The starting design was an antibody Fv modelled against a bacterial phasin family protein, where it sat on a helical surface.

Target: MLQRNMEPVILHRNKIPNLPSSKEITMVVDLFSKALETPKTLPQPLVKANKLFVENMEKLLVLQMNSLKSYLDIGLNQMRAAAEITDLQSLQDFYKRQAEIAQTVQQKLMSDAKVMSEMATRFKTEMDGLTKATLEDVLPKAA

Starting design: VH: EVKLVESGPELKKPGETVKISCKASGFTFTDYLINWVKQAPGKGLKWMGWIKTDTGKLTYADDFKGRFAFSLETSASTAYLQINNLKNEDTATYFCARQRPFAEYFDYWGQGTTLTVSS VL: DIVMTQAPATLSVTPGDRVSLSCRASQSLYYGPYWYQQKSHESPRLLLKYNILRLSGIPSRFSGSGSGSDFTLTINSVEPEDVGMYYCQNDDDGRATFGGGTKLEIK

Structure prediction before any mutation:
């Protein structure tokens, strides 16, 4: 499981994500079932991990929606500007504007990549910290 | 039911000390951060800092370094705000607020403690 | 530090109006702000997280929009119970910052 990332569908950063096999799904279900053999409430480490995962998934989805909206707005505005080309002067003005748009898009792409990298690093750090804290609670205390 | 219940209103004179309590119920106290927020009369919300209930690690906002101290009584699921050497500008309502350790927002708030400092 | 600027300071409306409350950040935000409502003599209540995600129990007339540094809380049809202060909040490396607030009142 840990060697097979369930990475987001983000075309610019990763290959096409691998779906878990039925064997991997069964192993995850067995671990979850074993953790739930105790009373009707979920074990605290699973509750904490689920809250962390859901919160990070909400953050990721909002970030991706904001980025998509931004790129769509740029594209639509350029389509409208292209519709205003009627002569050589307006054609020249359109192409001059394209250089500025290209710089803006490049800067946004670099910024988005940095944000995605920082989010991935933060998520890993949060998950590692939760795993460490869980092991300390389960392991016998050193005297 | 998640609740944060703060101590009652306080009337103090300059130079005195006050200790405001925030008692939590309905959730595992040590799984969250407790934030303190000041609201002067007729003014907006001003974040004072947080304390981690599991470790006691804390952070103060820059304007609240010095006379302000956060503390915990974990056995009573209670967070404390102590303000030393009270000044007239400390007159405000003080809120405690719960923060999940993986989030940046405050989902449950205490009812607020009104502090009046007057000569 | 990231400064959160809210406008207008006061907004007087008639019930049923569609109103928009502005929150501008001094830098672009990755996820957008959190929105709170504070009715008179009450504590704040969280309405929206990440600008657009409404909490359970919050009426659907509340919605968030915007991205980057400019964000808007919209109340599609104001009701009398919506009177109060509205704050946006951001978190910068574990440090919270509130906007100055917008007072919503009924004419």
């Amino acid at each position: 499981m840990l060697q097979r990332n369930m990475e987001p569908v983000i075309l610019h950063r990763n290959k096409i994500p691998n779906l878990p096999s039925s064997k991997e799904i069964t192993m995850v279900v067995d671990l979850f079932s074993k953790a739930l053999e105790t009373p009707k409430t979920l074990p605290q480490p699973l509750v904490k991990a689920n809250k962390l995962f859901v919160e990070n998934m909400e953050k990721l989805l909002v970030l991706q929606m904001n980025s998509l909206k931004s790129y769509l707005d740029i594209g639509l505005n350029q389509m409208r500007a292209a519709a205003e080309i009627t002569d050589l002067q307006s054609l020249q003005d359109f192409y001059k504007r394209q250089a500025e748009i290209a710089q803006t898009v490049q800067q946004k792409l670099m910024s988005d990549a940095k944000v995605m990298s920082e989010m991935a690093t933060r998520f890993k750090t949060e998950m590692d910290g939760l795993t460490k804290a869980t092991l300390e609670d389960v392991l016998p205390k050193a005297a | 039911e998640v609740k944060l219940v703060e101590s009652g209103p306080e009337l103090k004179k300059p130079g005195e000390t006050v200790k405001i309590s925030c008692k939590a119920s309905g959730f595992t106290f040590t799984d969250y951060l407790i934030n303190w927020v000041k609201q002067a009369p007729g003014k907006g919300l001003k974040w004072m800092g947080w304390i981690k209930t599991d470790t006691g690690k804390l952070t103060y906002a820059d304007d609240f370094k010095g006379r302000f101290a956060f503390s915990l009584e974990t056995s009573a699921s209670t967070a404390y705000l102590q303000i030393n050497n009270l000044k007239n500008e400390d007159t405000a309502t003080y809120f405690c607020a719960r923060q999940r350790p993986f989030a940046e927002y405050f989902d449950y708030w205490g009812q607020g403690t009104t502090l009046t400092v007057s000569s | 530090d990231i400064v959160m600027t809210q406008a207008p300071a006061t907004l007087s409306v008639t019930p049923g109006d569609r109103v928009s409350l502005s929150c501008r950040a001094s830098q672009s935000l990755y996820y957008g702000p959190y929105w709170y409502q504070q009715k008179s003599h009450e504590s704040p209540r969280l309405l929206l997280k990440y600008n657009i995600l409404r909490l359970s129990g919050i009426p659907s007339r509340f919605s968030g929009s915007g991205s980057g540094s400019d964000f808007t809380l919209t109340i599609n049809s104001v009701e009398p119970e919506d009177v109060g202060m509205y704050y946006c909040q951001n978190d910068d490396d574990g440090r919270a910052t509130f906007g100055g607030g917008t007072k919503l009142e009924i004419k």

Numbering is sequential along each chain, and residues not marked heavy-chain or light-chain are the target's. Heavy-chain CDR-H3 formed salt bridges with target E55, K59 and R122, while the light-chain loops lay against V62, M65, V115 and M119. All structures and outcomes were computed, and no affinity was measured.

Round 1 combined heavy-chain D54N/F102S with light-chain L53M. Heavy-chain D54 had no stable contact, heavy-chain F102 packed against L52, and light-chain L53 against E58 and V62. Put simply, the variant was predicted to stick about as tightly as before, and the start remained the running best. The serine lost L52 but kept a backbone hydrogen bond to K59, and the methionine preserved the leucine's contacts.

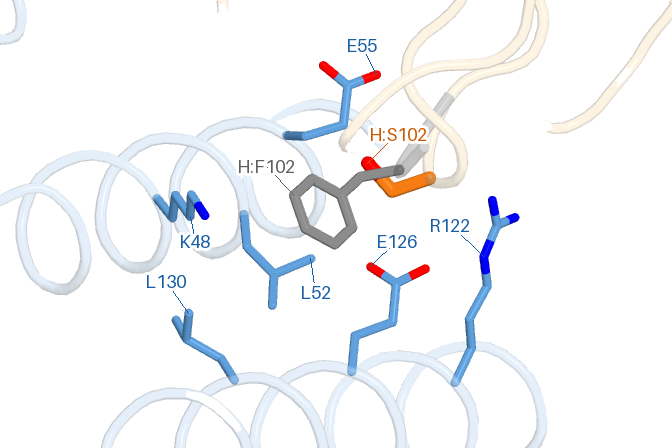
Heavy-chain F102S near target L52 and E55, with the old side chain gray, the new one orange and target residues blue. The close-ups each come from a single predicted structure, whose polar contacts are dashed; the text follows the consensus of the predictions, so the two can differ.

Round 2 paired heavy-chain F102S with light-chain I52P/L53M, where the isoleucine had touched V62 and M65. Given these swaps, the model expected diminished binding. No reliable pose emerged. Since the other swaps had been tolerated in round 1, proline was the likely cause, perhaps by distorting CDR-L2.

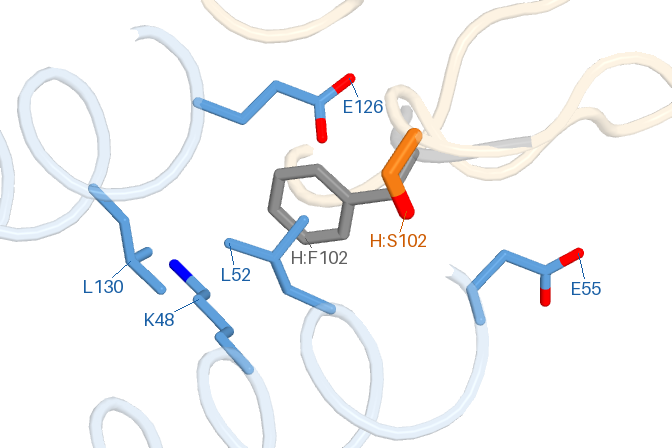
Heavy-chain F102S, overlaid on the earlier pose, near target L52 and E126.

Round 3 tried heavy-chain A103K with light-chain Y31W/Y50K. The alanine had touched E55, light-chain Y31 had touched K59 and M119, and light-chain Y50 had hydrogen-bonded to E55 and lain against K59 and V62. Predicted affinity decreased. The model could not place the variant confidently, so repulsion between the new lysines and target K59 was only a possible explanation.

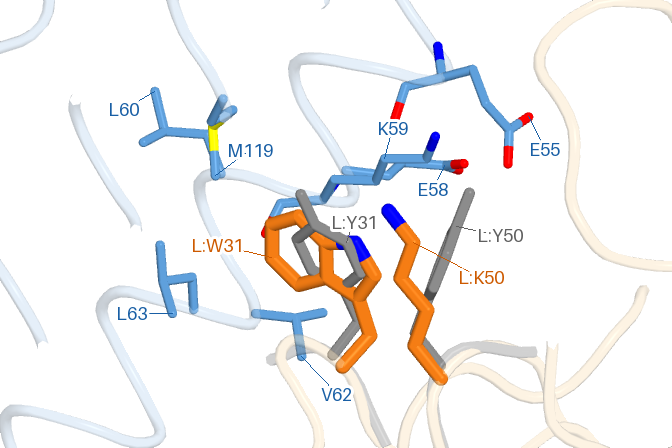
Light-chain Y31W/Y50K, overlaid on the earlier pose, near target E55, K59, V62 and M119.

Round 4 introduced heavy-chain Y105N, at a tyrosine hydrogen-bonded to E55, and light-chain I52V/L53F, both beside V62. Grafting these onto the running best left its modelled grip about the same, and they were not kept. The pose shifted and several bonds to E55 disappeared, perhaps offset by a new salt bridge from heavy-chain R100 to E126.

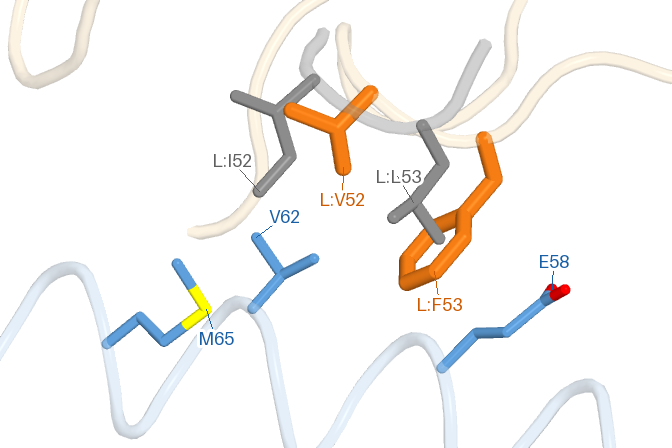
Light-chain I52V/L53F beside target E58, V62 and M65.

Round 5 joined heavy-chain L33Y/A103L with light-chain Y31F. Heavy-chain L33 had no lasting contact, the alanine touched E55, and the light-chain tyrosine touched K59 and M119. The variant was predicted to stick more tightly and became the running best. In a shifted pose, the phenylalanine also reached L63 and V115, the new leucine stayed on E55, and heavy-chain Y33 remained unengaged. A ring without a hydroxyl plausibly suited that hydrophobic patch, although no swap was tested alone.

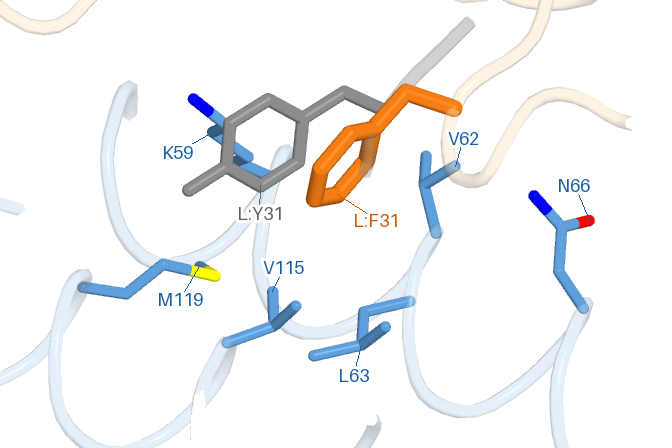
Light-chain Y31F among target K59, L63, V115 and M119.

Round 6 made heavy-chain F102S/E104D and light-chain Y30R. The phenylalanine now lay against L52, E55, N56, R122 and E126, the glutamate paired with K59, and the tyrosine touched L63 and V115 and hydrogen-bonded to S111 and D112. The model expected improved binding, and all three swaps were carried forward. The serine hydrogen-bonded to N56 and E126, the aspartate bridged K59 and R122, and the arginine formed a salt bridge with D112 while still touching L63 and V115. Better polar pairing probably helped, though the credit could not be divided.

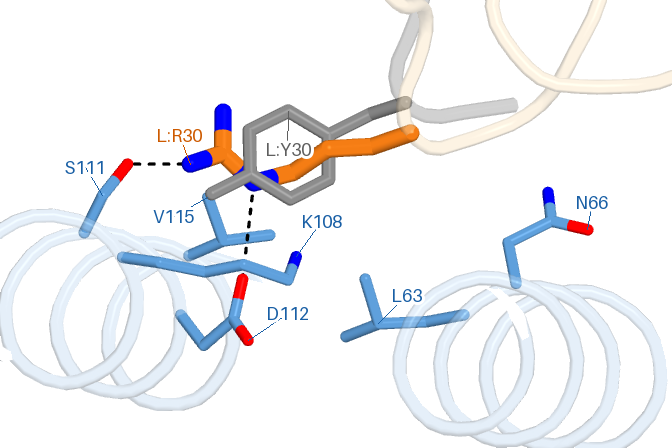
Light-chain Y30R near target L63, S111, D112 and V115.

Round 7 tested light-chain Y50V alone, replacing a ring that rested on K59 and V62. Predicted affinity fell sharply. Valine reached only V62, and heavy-chain R100 lost its salt bridge to E55. The ring probably both covered the lysine's aliphatic stem and steadied the neighbouring contacts.

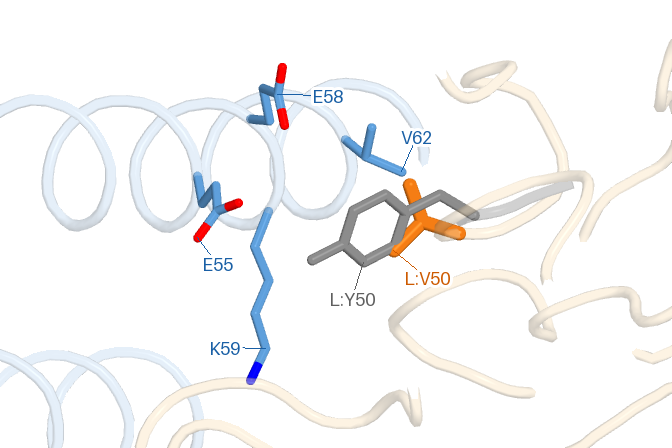
Light-chain Y50V beside target E55, K59 and V62.

Round 8 combined heavy-chain P101L with light-chain Y50N/I52L. The proline had contacted R122 and E126, the tyrosine K59 and V62, and the isoleucine M65. Grafting these onto the running best loosened its predicted grip. The heavy-chain leucine kept the proline's contacts, but the light-chain leucine only grazed M65. Asparagine missed K59, and the salt bridge to E55 vanished again, consistent with a need for the ring.

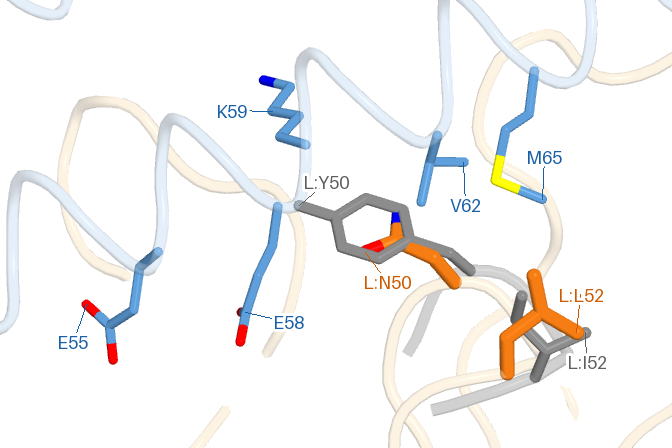
Light-chain Y50N/I52L near target K59, V62 and M65.

Round 9 made the single swap heavy-chain L103S, where leucine packed against E55 and K59. Put simply, the variant was predicted to stick less tightly. Serine merely brushed R122, and the adjacent heavy-chain S102 lost its hydrogen bond to N56. The leucine's nonpolar bulk apparently helped seat the loop.

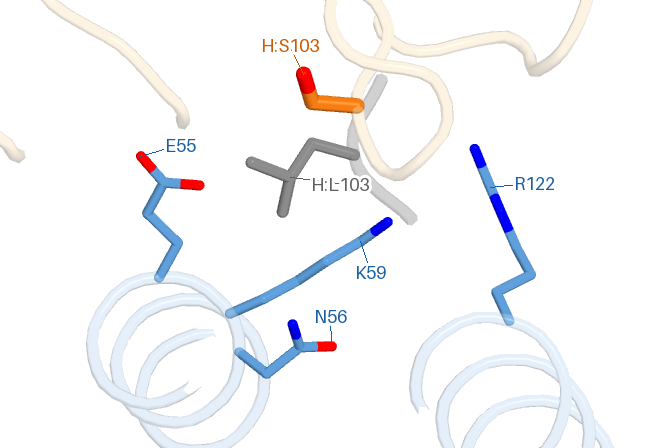
Heavy-chain L103S among target E55, N56, K59 and R122.

Round 10 tested heavy-chain D31T, at an aspartate that by now only skimmed K48, E126 and L130. Given this swap, the model expected improved binding, and the variant became the running best. Threonine packed against L130. Its methyl group probably suited that leucine better than a carboxylate did, and removing a negative charge near E126 may also have helped.

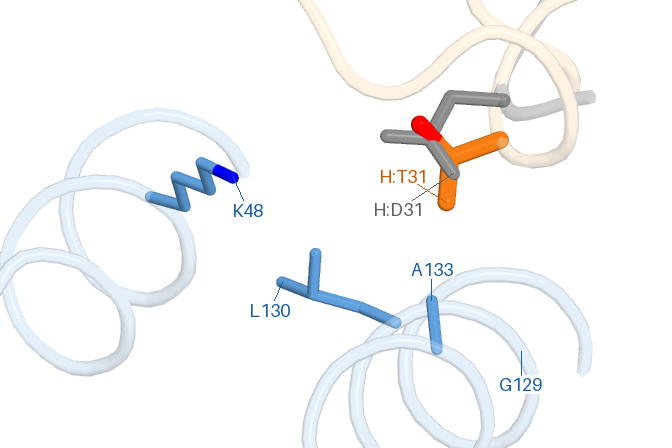
Heavy-chain D31T near target K48 and L130.

Round 11 brought together heavy-chain T31A/R100Y and light-chain R30G. The threonine had touched L130, the heavy-chain arginine had paired with E55 and E126, and the light-chain arginine with D112. Predicted affinity dropped steeply. The Fv adopted a different pose, with the new tyrosine near Q78, R97, Q98 and I101. Losing both arginines probably removed the charge pairing that favored the earlier site.

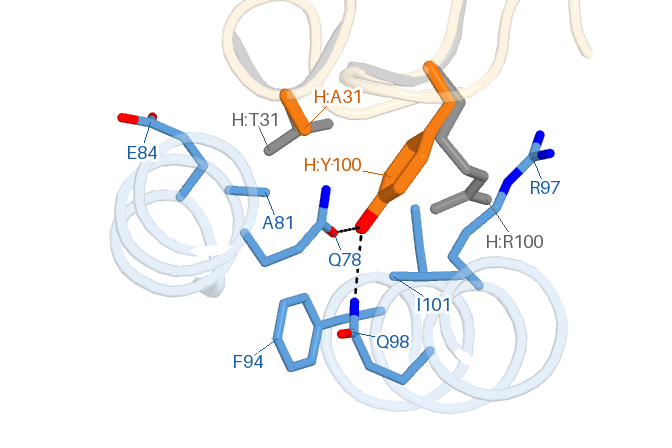
Heavy-chain T31A/R100Y near target Q78, E84, R97 and Q98, with the old binder overlaid on the new pose.

Round 12 applied heavy-chain Y33A/R100E/L103A. The tyrosine had no persistent contact, the arginine bridged E55 and E126, and the leucine touched E55, K59 and R122. Grafting these onto the running best greatly loosened its modelled grip. The pose shifted, the glutamate made only glancing contact with K51 and E55, and the alanine replacing leucine retained just E55. Charge reversal between target glutamates was a likely cause, compounded by lost packing.

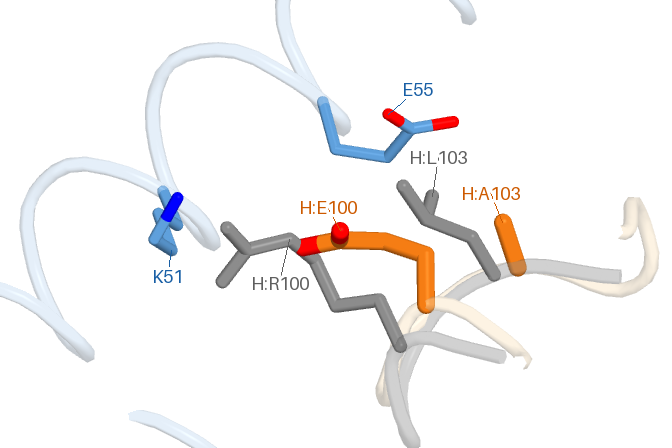
Heavy-chain R100E/L103A near target K51 and E55, with the old binder overlaid on the new pose.

Round 13 combined heavy-chain S102T/L103Q with light-chain Y50G. The serine had hydrogen-bonded to N56 and E126, while the leucine and tyrosine both lay against K59. The variant was predicted to stick far less tightly. Threonine preserved the hydrogen bonds, but glutamine hardly met the surface and glycine made no stable contact. The lost packing around K59 was the probable cause, as rounds 7 and 9 suggested.

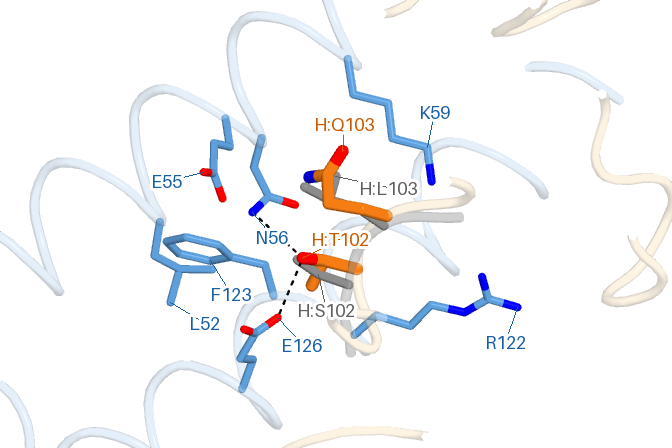
Heavy-chain S102T/L103Q among target E55, N56, K59, R122 and E126.

Round 14 tried heavy-chain T28R with light-chain G32M/L53D. The threonine had hydrogen-bonded to K48, the glycine had grazed N66, and the leucine had rested on E58. Given these swaps, the model expected greatly diminished binding. No dependable pose was found, so contacts could not explain the result, although arginine near K48 and aspartate near E58 would each bring like charges together.

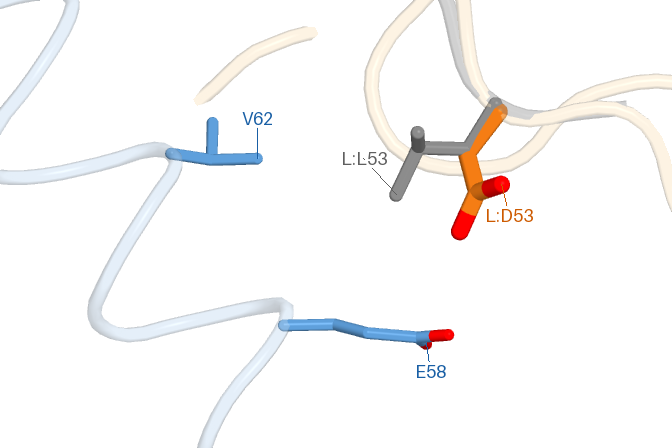
Light-chain L53D, overlaid on the earlier pose, near target E58 and V62.

The best design overall came from round 10, carrying heavy-chain D31T/L33Y/F102S/A103L/E104D and light-chain Y30R/Y31F. Its interface was confidently modelled, and its predicted binding was far better than the start's.

Final design: VH: EVKLVESGPELKKPGETVKISCKASGFTFTTYYINWVKQAPGKGLKWMGWIKTDTGKLTYADDFKGRFAFSLETSASTAYLQINNLKNEDTATYFCARQRPSLDYFDYWGQGTTLTVSS VL: DIVMTQAPATLSVTPGDRVSLSCRASQSLRFGPYWYQQKSHESPRLLLKYNILRLSGIPSRFSGSGSGSDFTLTINSVEPEDVGMYYCQNDDDGRATFGGGTKLEIK

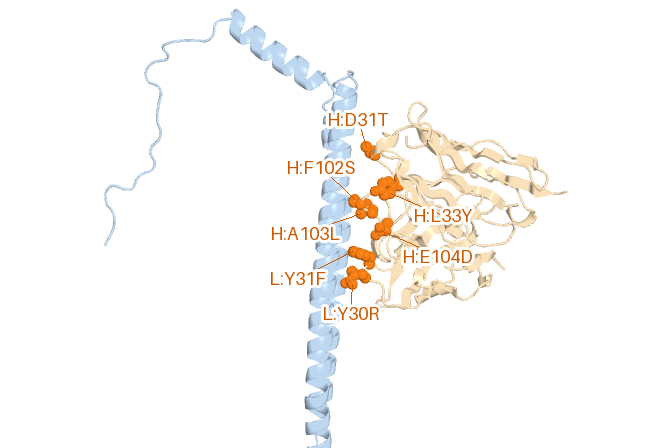
The final complex, with the target pale blue, the binder pale orange and side chains that differ from the start as orange spheres.

The predictions favored a binder that combined charge pairing with close nonpolar packing. Single swaps gave the firmest evidence: tyrosine at light-chain 50 over target K59 and V62, leucine at heavy-chain 103 against E55 and K59, and threonine rather than aspartate at heavy-chain 31 beside L130. Combined swaps supported arginine at heavy-chain 100 between E55 and E126, a small hydroxyl side chain at heavy-chain 102 for N56 and E126, and aspartate at heavy-chain 104 for K59 and R122. They also supported arginine at light-chain 30 for D112 and phenylalanine at light-chain 31 against L63, V115 and M119. The predictions disfavored small or polar replacements at light-chain 50 and heavy-chain 103 and, less certainly, loss of either arginine, proline at light-chain 52, and charges facing like charges on the target.